Designing a nanobody against translation initiation factor IF-3

The target is translation initiation factor IF-3 from Actinomycetes: MEVAPKAKPPVCKIMDYGKYRYEQDQKARAARRNQQQTVVKEQKFRPKIDDHDYETKKGNVVRFLEKGSKVKVTIMFRGREQSRPELGLNMLARLADDVADVGTVQSKPKQDGRNMTMVLGPIRKGKK

The starting nanobody, numbered sequentially along its chain, is: EVQLVESGGGLVQAGGSLRLSCVASGITKTRSFLAWYRQPPGNERDWVATIFRQDLVYADSVKGRFTVSRDNAKNTLYLQMNSLEPEDTATYYCWDTRNEIWGQGTLVTVSS

Predicted complex (target, then binder):
């Protein structure tokens, strides 16, 4: 739908038929070597979200980041909310601050029509 | 408790410049996100700009004319307004997104 400014494309691609993705799986892991493979999860929010739903979705974001995934955070505007970008910015700022221990902003919020998208990347703990 | 105090408003002629300050005081979490809003006479508050971490995001109506900056040592947010137009006349407010607290506002009047 909306296309975020890309640093890296998503890697989740079908690979299915008789060939066990052997090549796809090897490519995904080997190409990234010690570098985390770019797996992008998506978490959607409404600009006006109650605290309970917010905490649930934040929990998902935290879990994705802890597992090494990037998270595409999408604010979905409806109706006249599209002319109020600050509604999305406020929510994204809250989220970015709340998850700062496990993630960092890799792509700034950008609004494209009905969606505002930010990308969070994991903060890797040293493997050594 | 956080308190926000705006200052720097006043009367200025069209084409002029003005710098507003917002001082945050009181006990607060250090990662508050601050924004500028304005309320033209008889109208609702309009968003002007937000500091998002290290980044600045502006409303289209002020891009290129307004600049936000921050002095974290002084807990102060600034709004530099250039090329002012009469429609910029408004009471300008600082907003702390995290604590949902408004300042009391500072009036800017831009005359023709």
């Amino acid at each position: 739908m909306e296309v975020a400014p890309k640093a890296k494309p998503p890697v989740c691609k079908i690979m299915d038929y008789g060939k066990y993705r052997y090549e796809q799986d090897q490519k995904a892991r080997a190409a990234r070597r010690n570098q985390q493979q770019t797996v992008v999860k998506e978490q959607k929010f409404r600009p006006k979200i109650d605290d309970h739903d917010y905490e649930t979705k934040k929990g998902n974001v935290v879990r994705f980041l802890e597992k090494g995934s990037k998270v595409k955070v999408t604010i979905m505007f409806r109706g006249r909310e599209q002319s109020r970008p600050e509604l999305g910015l406020n929510m994204l700022a809250r989220l970015a601050d709340d998850v700062a221990d496990v993630g960092t902003v890799q792509s700034k919020p950008k609004q494209d029509g009905r969606n505002m998208t930010m990308v969070l990347g994991p903060i890797r703990k040293g493997k050594k | 408790e956080v308190q926000l105090v705006e200052s720097g408003g006043g009367l200025v002629q069209a084409g002029g410049s003005l710098r507003l300050s917002c001082v945050a005081s009181g006990i607060t979490k250090t990662r508050s996100f601050l924004a500028w809003y304005r309320q033209p006479p008889g109208n609702e508050r309009d968003w002007v700009a937000t500091i998002f971490r290290q980044d600045l995001v502006y409303a289209d109506s002020v891009k290129g004319r307004f600049t936000v900056s921050r002095d974290n040592a002084k807990n102060t947010l600034y709004l530099q307004m250039n090329s002012l137009e009469p429609e910029d006349t408004a009471t300008y407010y600082c907003w702390d997104t995290r604590n949902e607290i408004w300042g009391q506002g500072t009036l800017v009047t831009v005359s023709s």

All structures and outcomes described here are computed predictions, and none has been checked by experiment.

The first design makes the mutation Phe52Ser in the binder's CDR2. The starting nanobody, our initial reference, cannot be placed reliably on the target, so we cannot say what Phe52 touches. The predicted effect is negative, and phenylalanine stays. The mutant cannot be placed either, which leaves no contacts to explain the difference.

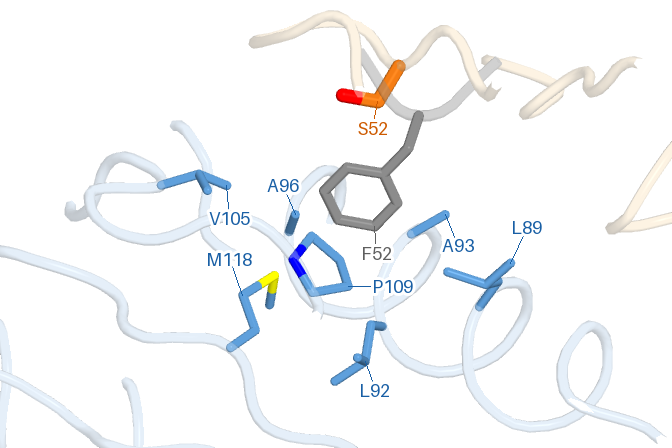
Phe52Ser, with the old side chain in gray, the new one in orange and target residues, including Leu92, Val105 and Met118, in blue. Dashes in these pictures mark polar contacts in a single prediction; the text follows the consensus of the predictions, so the two can differ.

Arg98His changes a CDR3 residue whose contacts in the reference are likewise unknown. Computed binding stays about the same, and the mutation is not kept. The histidine only grazes target Asp97 and Asp98, perhaps too lightly to matter.

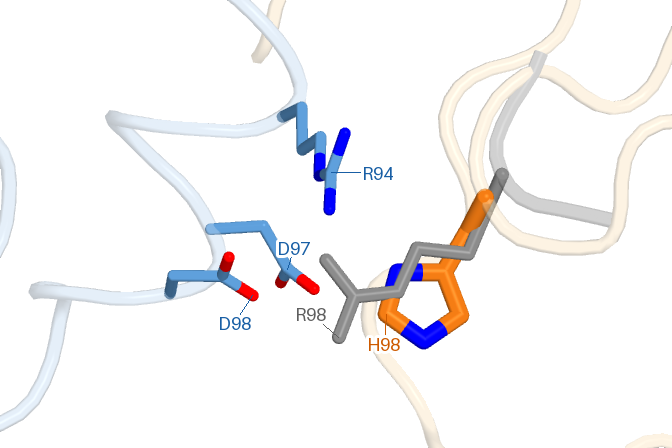
Arg98His beside target Arg94, Asp97 and Asp98.

Leu56Pro alters CDR2, again at a residue with no assignable partners. This design ranks better and becomes the reference. The nanobody can now be placed on the target, yet its Pro56 makes no lasting contact. Proline restricts the backbone and may favor a useful loop shape, but the contacts themselves do not explain the gain.

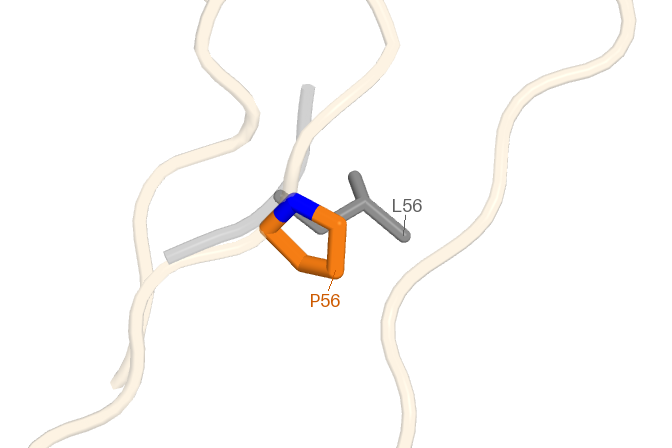
Leu56Pro, with no target residue near enough to be drawn.

In CDR1, Lys29Arg exchanges one positive side chain for another at a position that has no consistent contact with the target. The predicted effect is roughly neutral, so lysine remains. Arginine finds no stable partner either, which probably explains why the exchange matters so little.

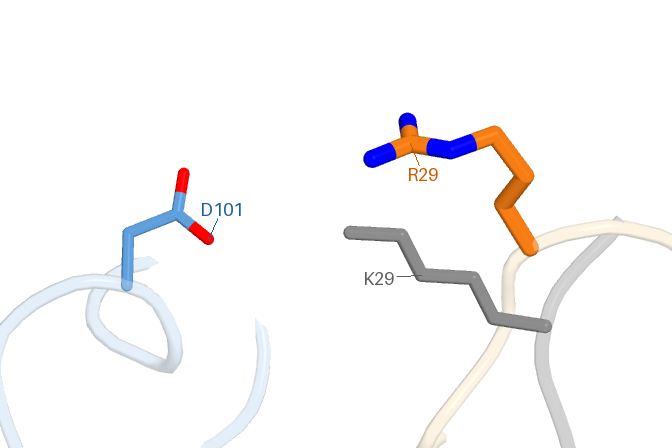
Lys29Arg shown with target Asp101.

Thr50Arg replaces a small CDR2 residue that just brushes target Leu89. Computed binding goes down sharply, and the mutation is dropped. The nanobody no longer has a dependable position on the target. A long, charged side chain may be hard to accommodate beside a helical leucine where threonine fits.

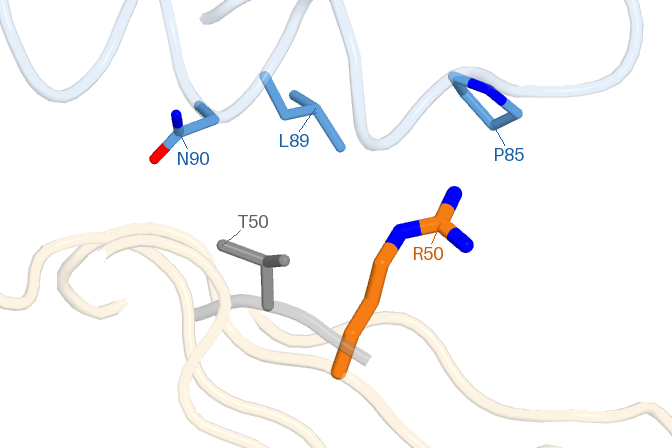
Thr50Arg near target Pro85, Leu89 and Asn90.

Val57Ile adds one carbon to a CDR2 side chain that rests against target Leu89. It is expected to enhance affinity greatly, and it joins Pro56 in the reference. Isoleucine keeps the contact with target Leu89 and also reaches Pro109, while binder Phe33 gains a contact with target Ala96. The likely benefit is a nonpolar bridge between the target's helix and a neighboring loop.

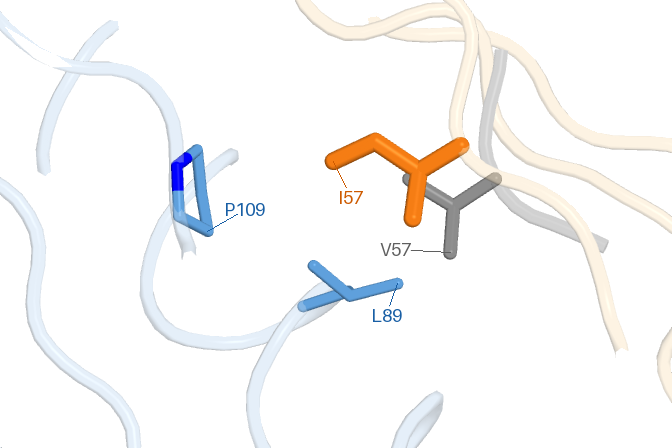
Val57Ile with target Leu89 and Pro109.

The next design combines Ser32Trp in CDR1 with Phe52Glu and Arg53Tyr in CDR2. In the reference, binder Ser32 skims target Asp97, and binder Phe52 lies against target Leu92, Ala93, Val105, Pro109 and Met118. Binder Arg53 touches target Val105 and hydrogen bonds to the backbone of target Ala96. The combination ranks far worse and is discarded. No reliable binding geometry remains. Putting a charged glutamate on so hydrophobic a patch is a plausible cause, but the three mutations cannot be judged separately.

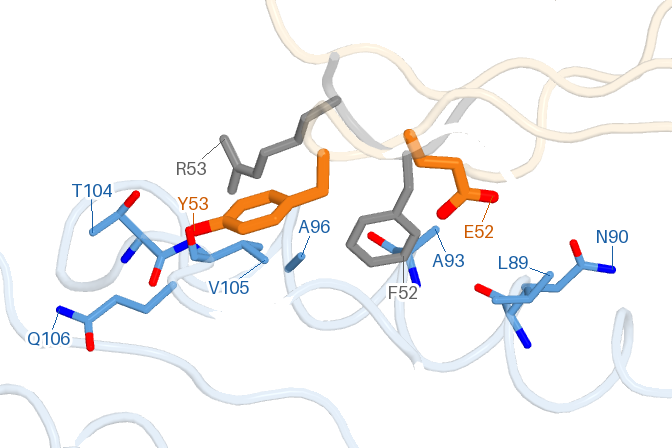
Phe52Glu and Arg53Tyr laid onto the reference pose, with target residues including Leu89, Ala93, Ala96 and Val105.

Phe33Lys changes a CDR1 ring that lies along the target helix at Ala93, Ala96 and Asp97. The mutation is predicted to impair binding severely, so the reference stands. The complex becomes too uncertain to assign contacts. Although lysine could in principle pair with the aspartate, it presumably cannot replace a broad ring covering the alanines.

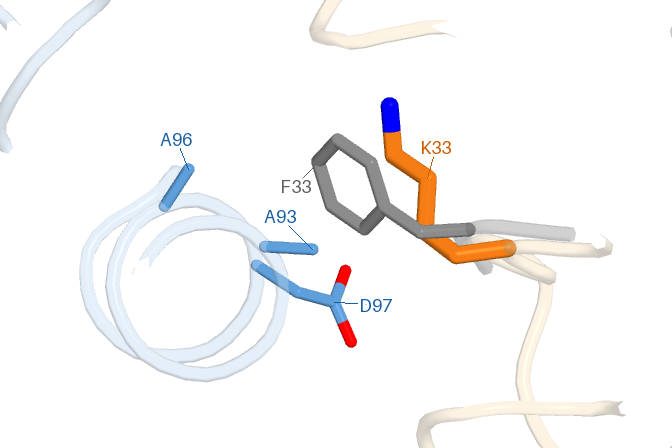
Phe33Lys laid onto the reference pose, beside target Ala93, Ala96 and Asp97.

Asp55Trp replaces a CDR2 aspartate that leans on target Lys108. Computed binding goes up by a large margin, and Trp55 is carried forward with Pro56 and Ile57. The tryptophan spreads across target Val105, Ser107 and Lys108. Elsewhere, binder Arg53 gains a salt bridge to target Asp97 and binder Arg98 meets target Arg94, while binder Tyr37 loses its hydrogen bond to target Asn90. The large indole probably helps by covering a stretch of strand and loop that aspartate is too small to span.

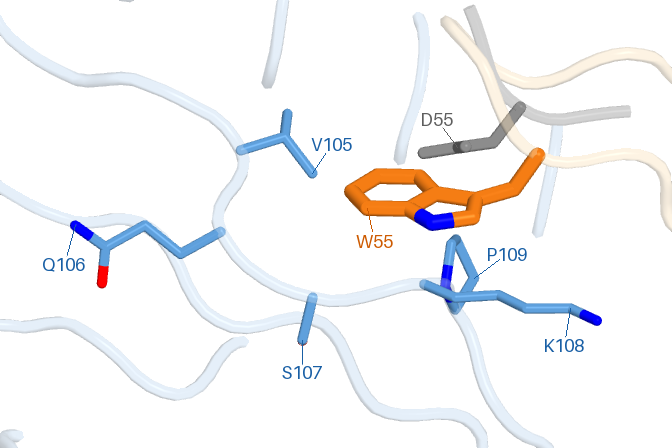
Asp55Trp alongside the target segment from Val105 to Pro109.

Trp55Met now puts a flexible hydrophobic chain in place of the ring covering target Val105, Ser107 and Lys108. The predicted effect is strongly negative, and tryptophan is retained. Methionine still touches Val105 and Lys108 but misses Ser107, and the links from binder Arg53 to target Asp97 and from binder Arg98 to target Arg94 disappear. A new salt bridge between binder Arg31 and target Asp101, and a contact between binder Phe52 and target Ala96, do not compensate. Hydrophobicity alone seems insufficient here without the breadth of the ring.

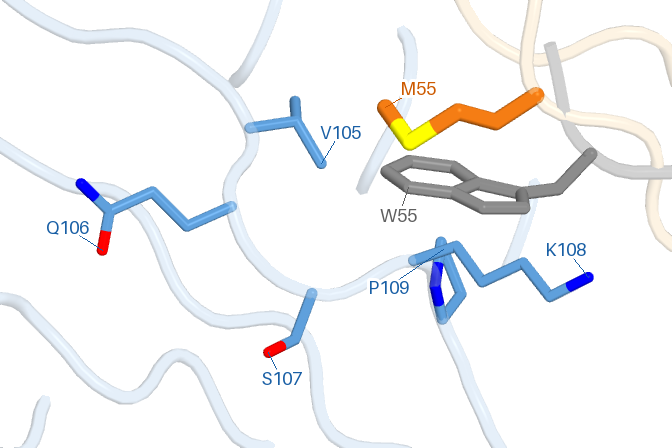
Trp55Met with target residues including Val105, Ser107 and Lys108.

Phe52Met acts on the CDR2 ring that now nestles among target Leu89, Leu92, Ala93, Val105, Pro109 and Met118. It is expected to reduce affinity substantially and is not adopted. Methionine gives up Leu89 and Val105 while keeping the rest of the patch. Binder Arg53 also loses its salt bridge to target Asp97, and binder Arg98 leaves target Arg94. Together with the serine result, this suggests that the site needs the bulk and shape of an aromatic ring.

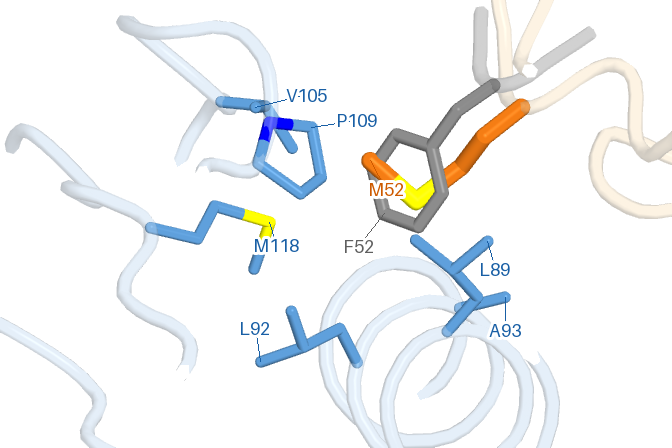
Phe52Met among target Leu89, Leu92, Ala93, Val105, Pro109 and Met118.

Ile57Tyr revisits the CDR2 residue that currently contacts target Leu89, Lys108 and Pro109. The design ranks about level with the reference, which keeps isoleucine. Tyrosine holds on to Leu89 and Pro109 and hydrogen bonds to the backbone of the latter, but it no longer meets Lys108. Binder Phe52, Arg53 and Trp55 also lose their respective links to target Val105, Asp97 and Ser107. The gain and the losses may simply cancel.

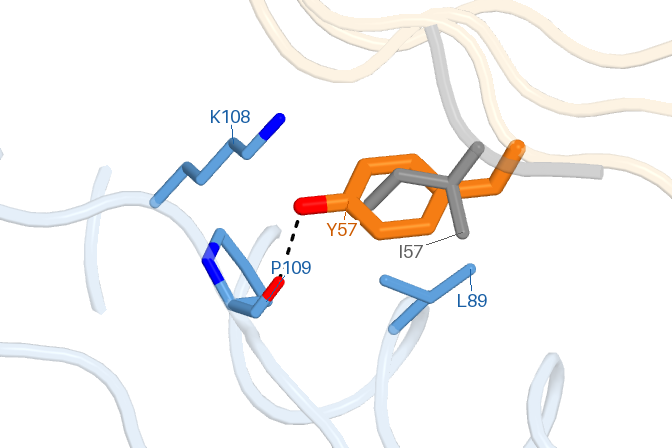
Ile57Tyr next to target Leu89, Lys108 and Pro109.

Phe33Ile substitutes a branched aliphatic side chain for the CDR1 ring on target Ala93, Ala96 and Asp97. Computed binding goes down, leaving the reference unchanged. Of those residues, isoleucine reaches only Ala93, and binder Arg98 loses touch with target Arg94. Like lysine, isoleucine probably lacks the flat surface that suits this face of the helix.

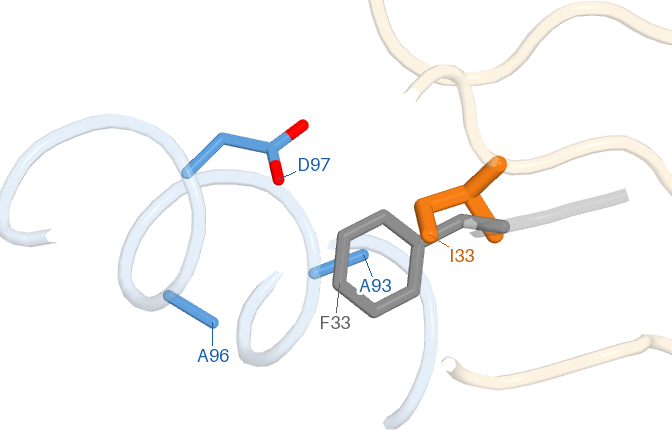
Phe33Ile facing target Ala93, Ala96 and Asp97.

Arg98Trp removes a CDR3 arginine that lies against target Arg94 and Asp97 and forms salt bridges with target Asp97 and Asp98. The mutation is predicted to impair binding and is set aside. Tryptophan merely rests on Asp97, and binder Arg53 loses its own salt bridge to that residue. Positive charge appears useful opposite these acids. The neutral histidine result may differ because it came against a reference with no established pose.

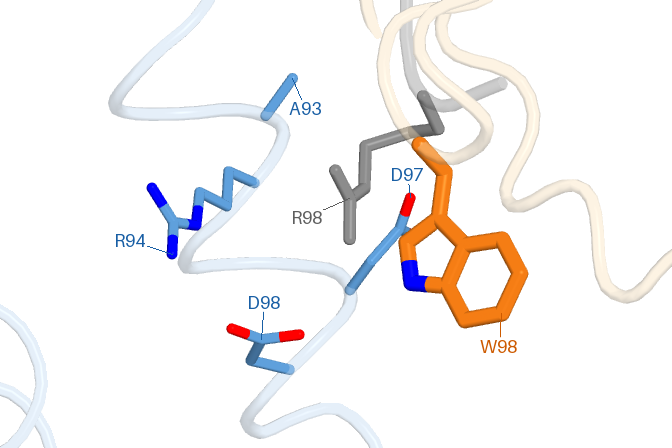
Arg98Trp with target Ala93, Arg94, Asp97 and Asp98.

Ile57Leu moves the branch point of the CDR2 side chain that touches target Leu89, Lys108 and Pro109. This design ranks worse, and isoleucine stays. Leucine retains Leu89 and Lys108 but loses Pro109. Reaching that target proline may be what matters, since isoleucine and tyrosine both do, whereas the less favored valine and leucine do not.

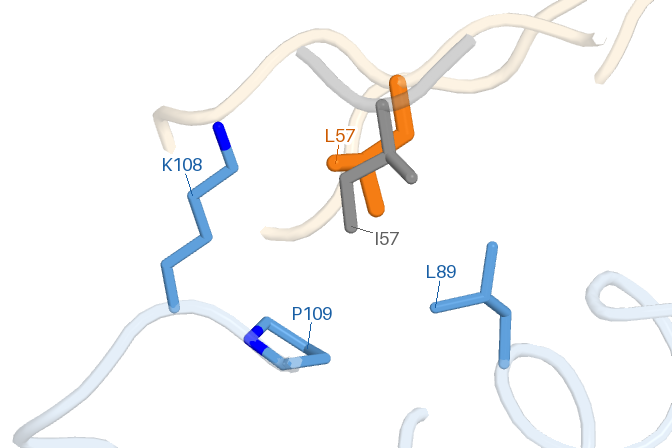
Ile57Leu beside target Leu89, Lys108 and Pro109.

Another design brings together Phe33Tyr in CDR1, Arg53Leu in CDR2 and Thr97Ile in CDR3. In the reference, binder Phe33 covers target Ala93, Ala96 and Asp97, binder Arg53 forms a salt bridge with target Asp97, and binder Thr97 touches target Asn90. The predicted effect is positive, and all three mutations enter the reference. Binder Tyr33 contacts target Ala93 and Asp97, binder Leu53 trades the salt bridge for contact with target Val105, and binder Ile97 reaches target Ala93 as well as Asn90. Added nonpolar packing may outweigh the lost charge pair, though no single mutation can be credited.

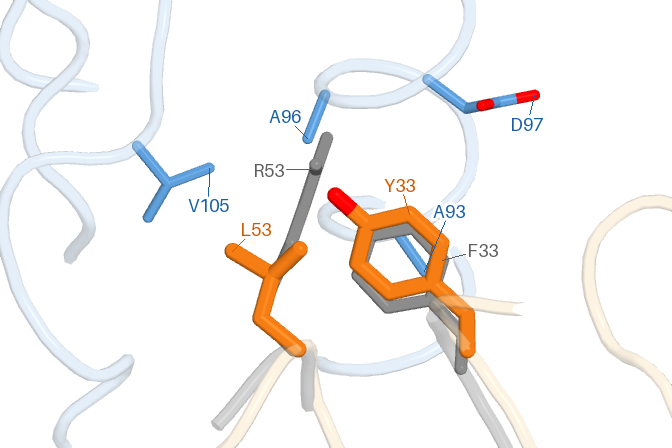
Phe33Tyr and Arg53Leu with target Ala93, Ala96, Asp97 and Val105.

This last design is the best overall. It carries Phe33Tyr, Arg53Leu, Asp55Trp, Leu56Pro, Val57Ile and Thr97Ile, ranks far better than the starting nanobody, and has a confidently predicted interface.

Its sequence is: EVQLVESGGGLVQAGGSLRLSCVASGITKTRSYLAWYRQPPGNERDWVATIFLQWPIYADSVKGRFTVSRDNAKNTLYLQMNSLEPEDTATYYCWDIRNEIWGQGTLVTVSS

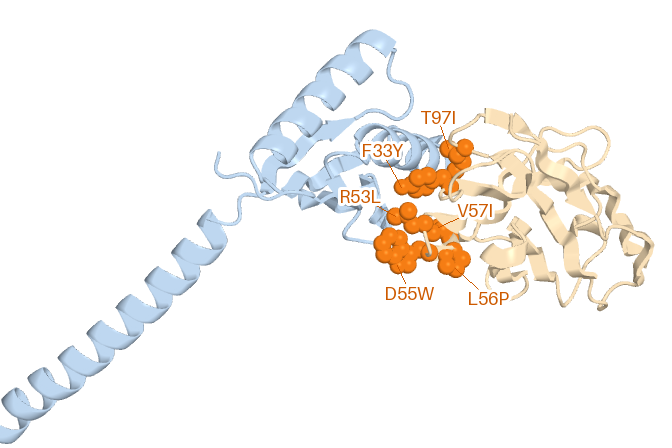
The whole final complex, with the target in pale blue, the binder in pale orange and the side chains that differ from the start as orange spheres.

The predictions favor a binder that covers the largely hydrophobic surface where the target's helix meets its strands and loop, with CDR2 doing much of the work. They favor phenylalanine at binder position 52, against target Leu92, Ala93, Val105, Pro109 and Met118, and tryptophan at 55, across target Val105, Ser107 and Lys108. Binder position 57 does best with a side chain that spans target Leu89 and Pro109, as isoleucine or tyrosine does. Proline at binder position 56 seems to help indirectly, and a small threonine at 50 fits beside target Leu89.

Around this core, the binder's framework Trp47, which was never varied, lies on target Pro85, Glu86 and Leu89. The predictions prefer an aromatic ring at binder position 33 and an arginine at 98 facing target Asp97, while leucine at 53 and isoleucine at 97 are supported only as part of a combination. They argue against long, charged side chains at binder positions 33 and 50, against tryptophan at 98, and against replacing the rings at 33, 52 and 55 with nonaromatic side chains, even hydrophobic ones.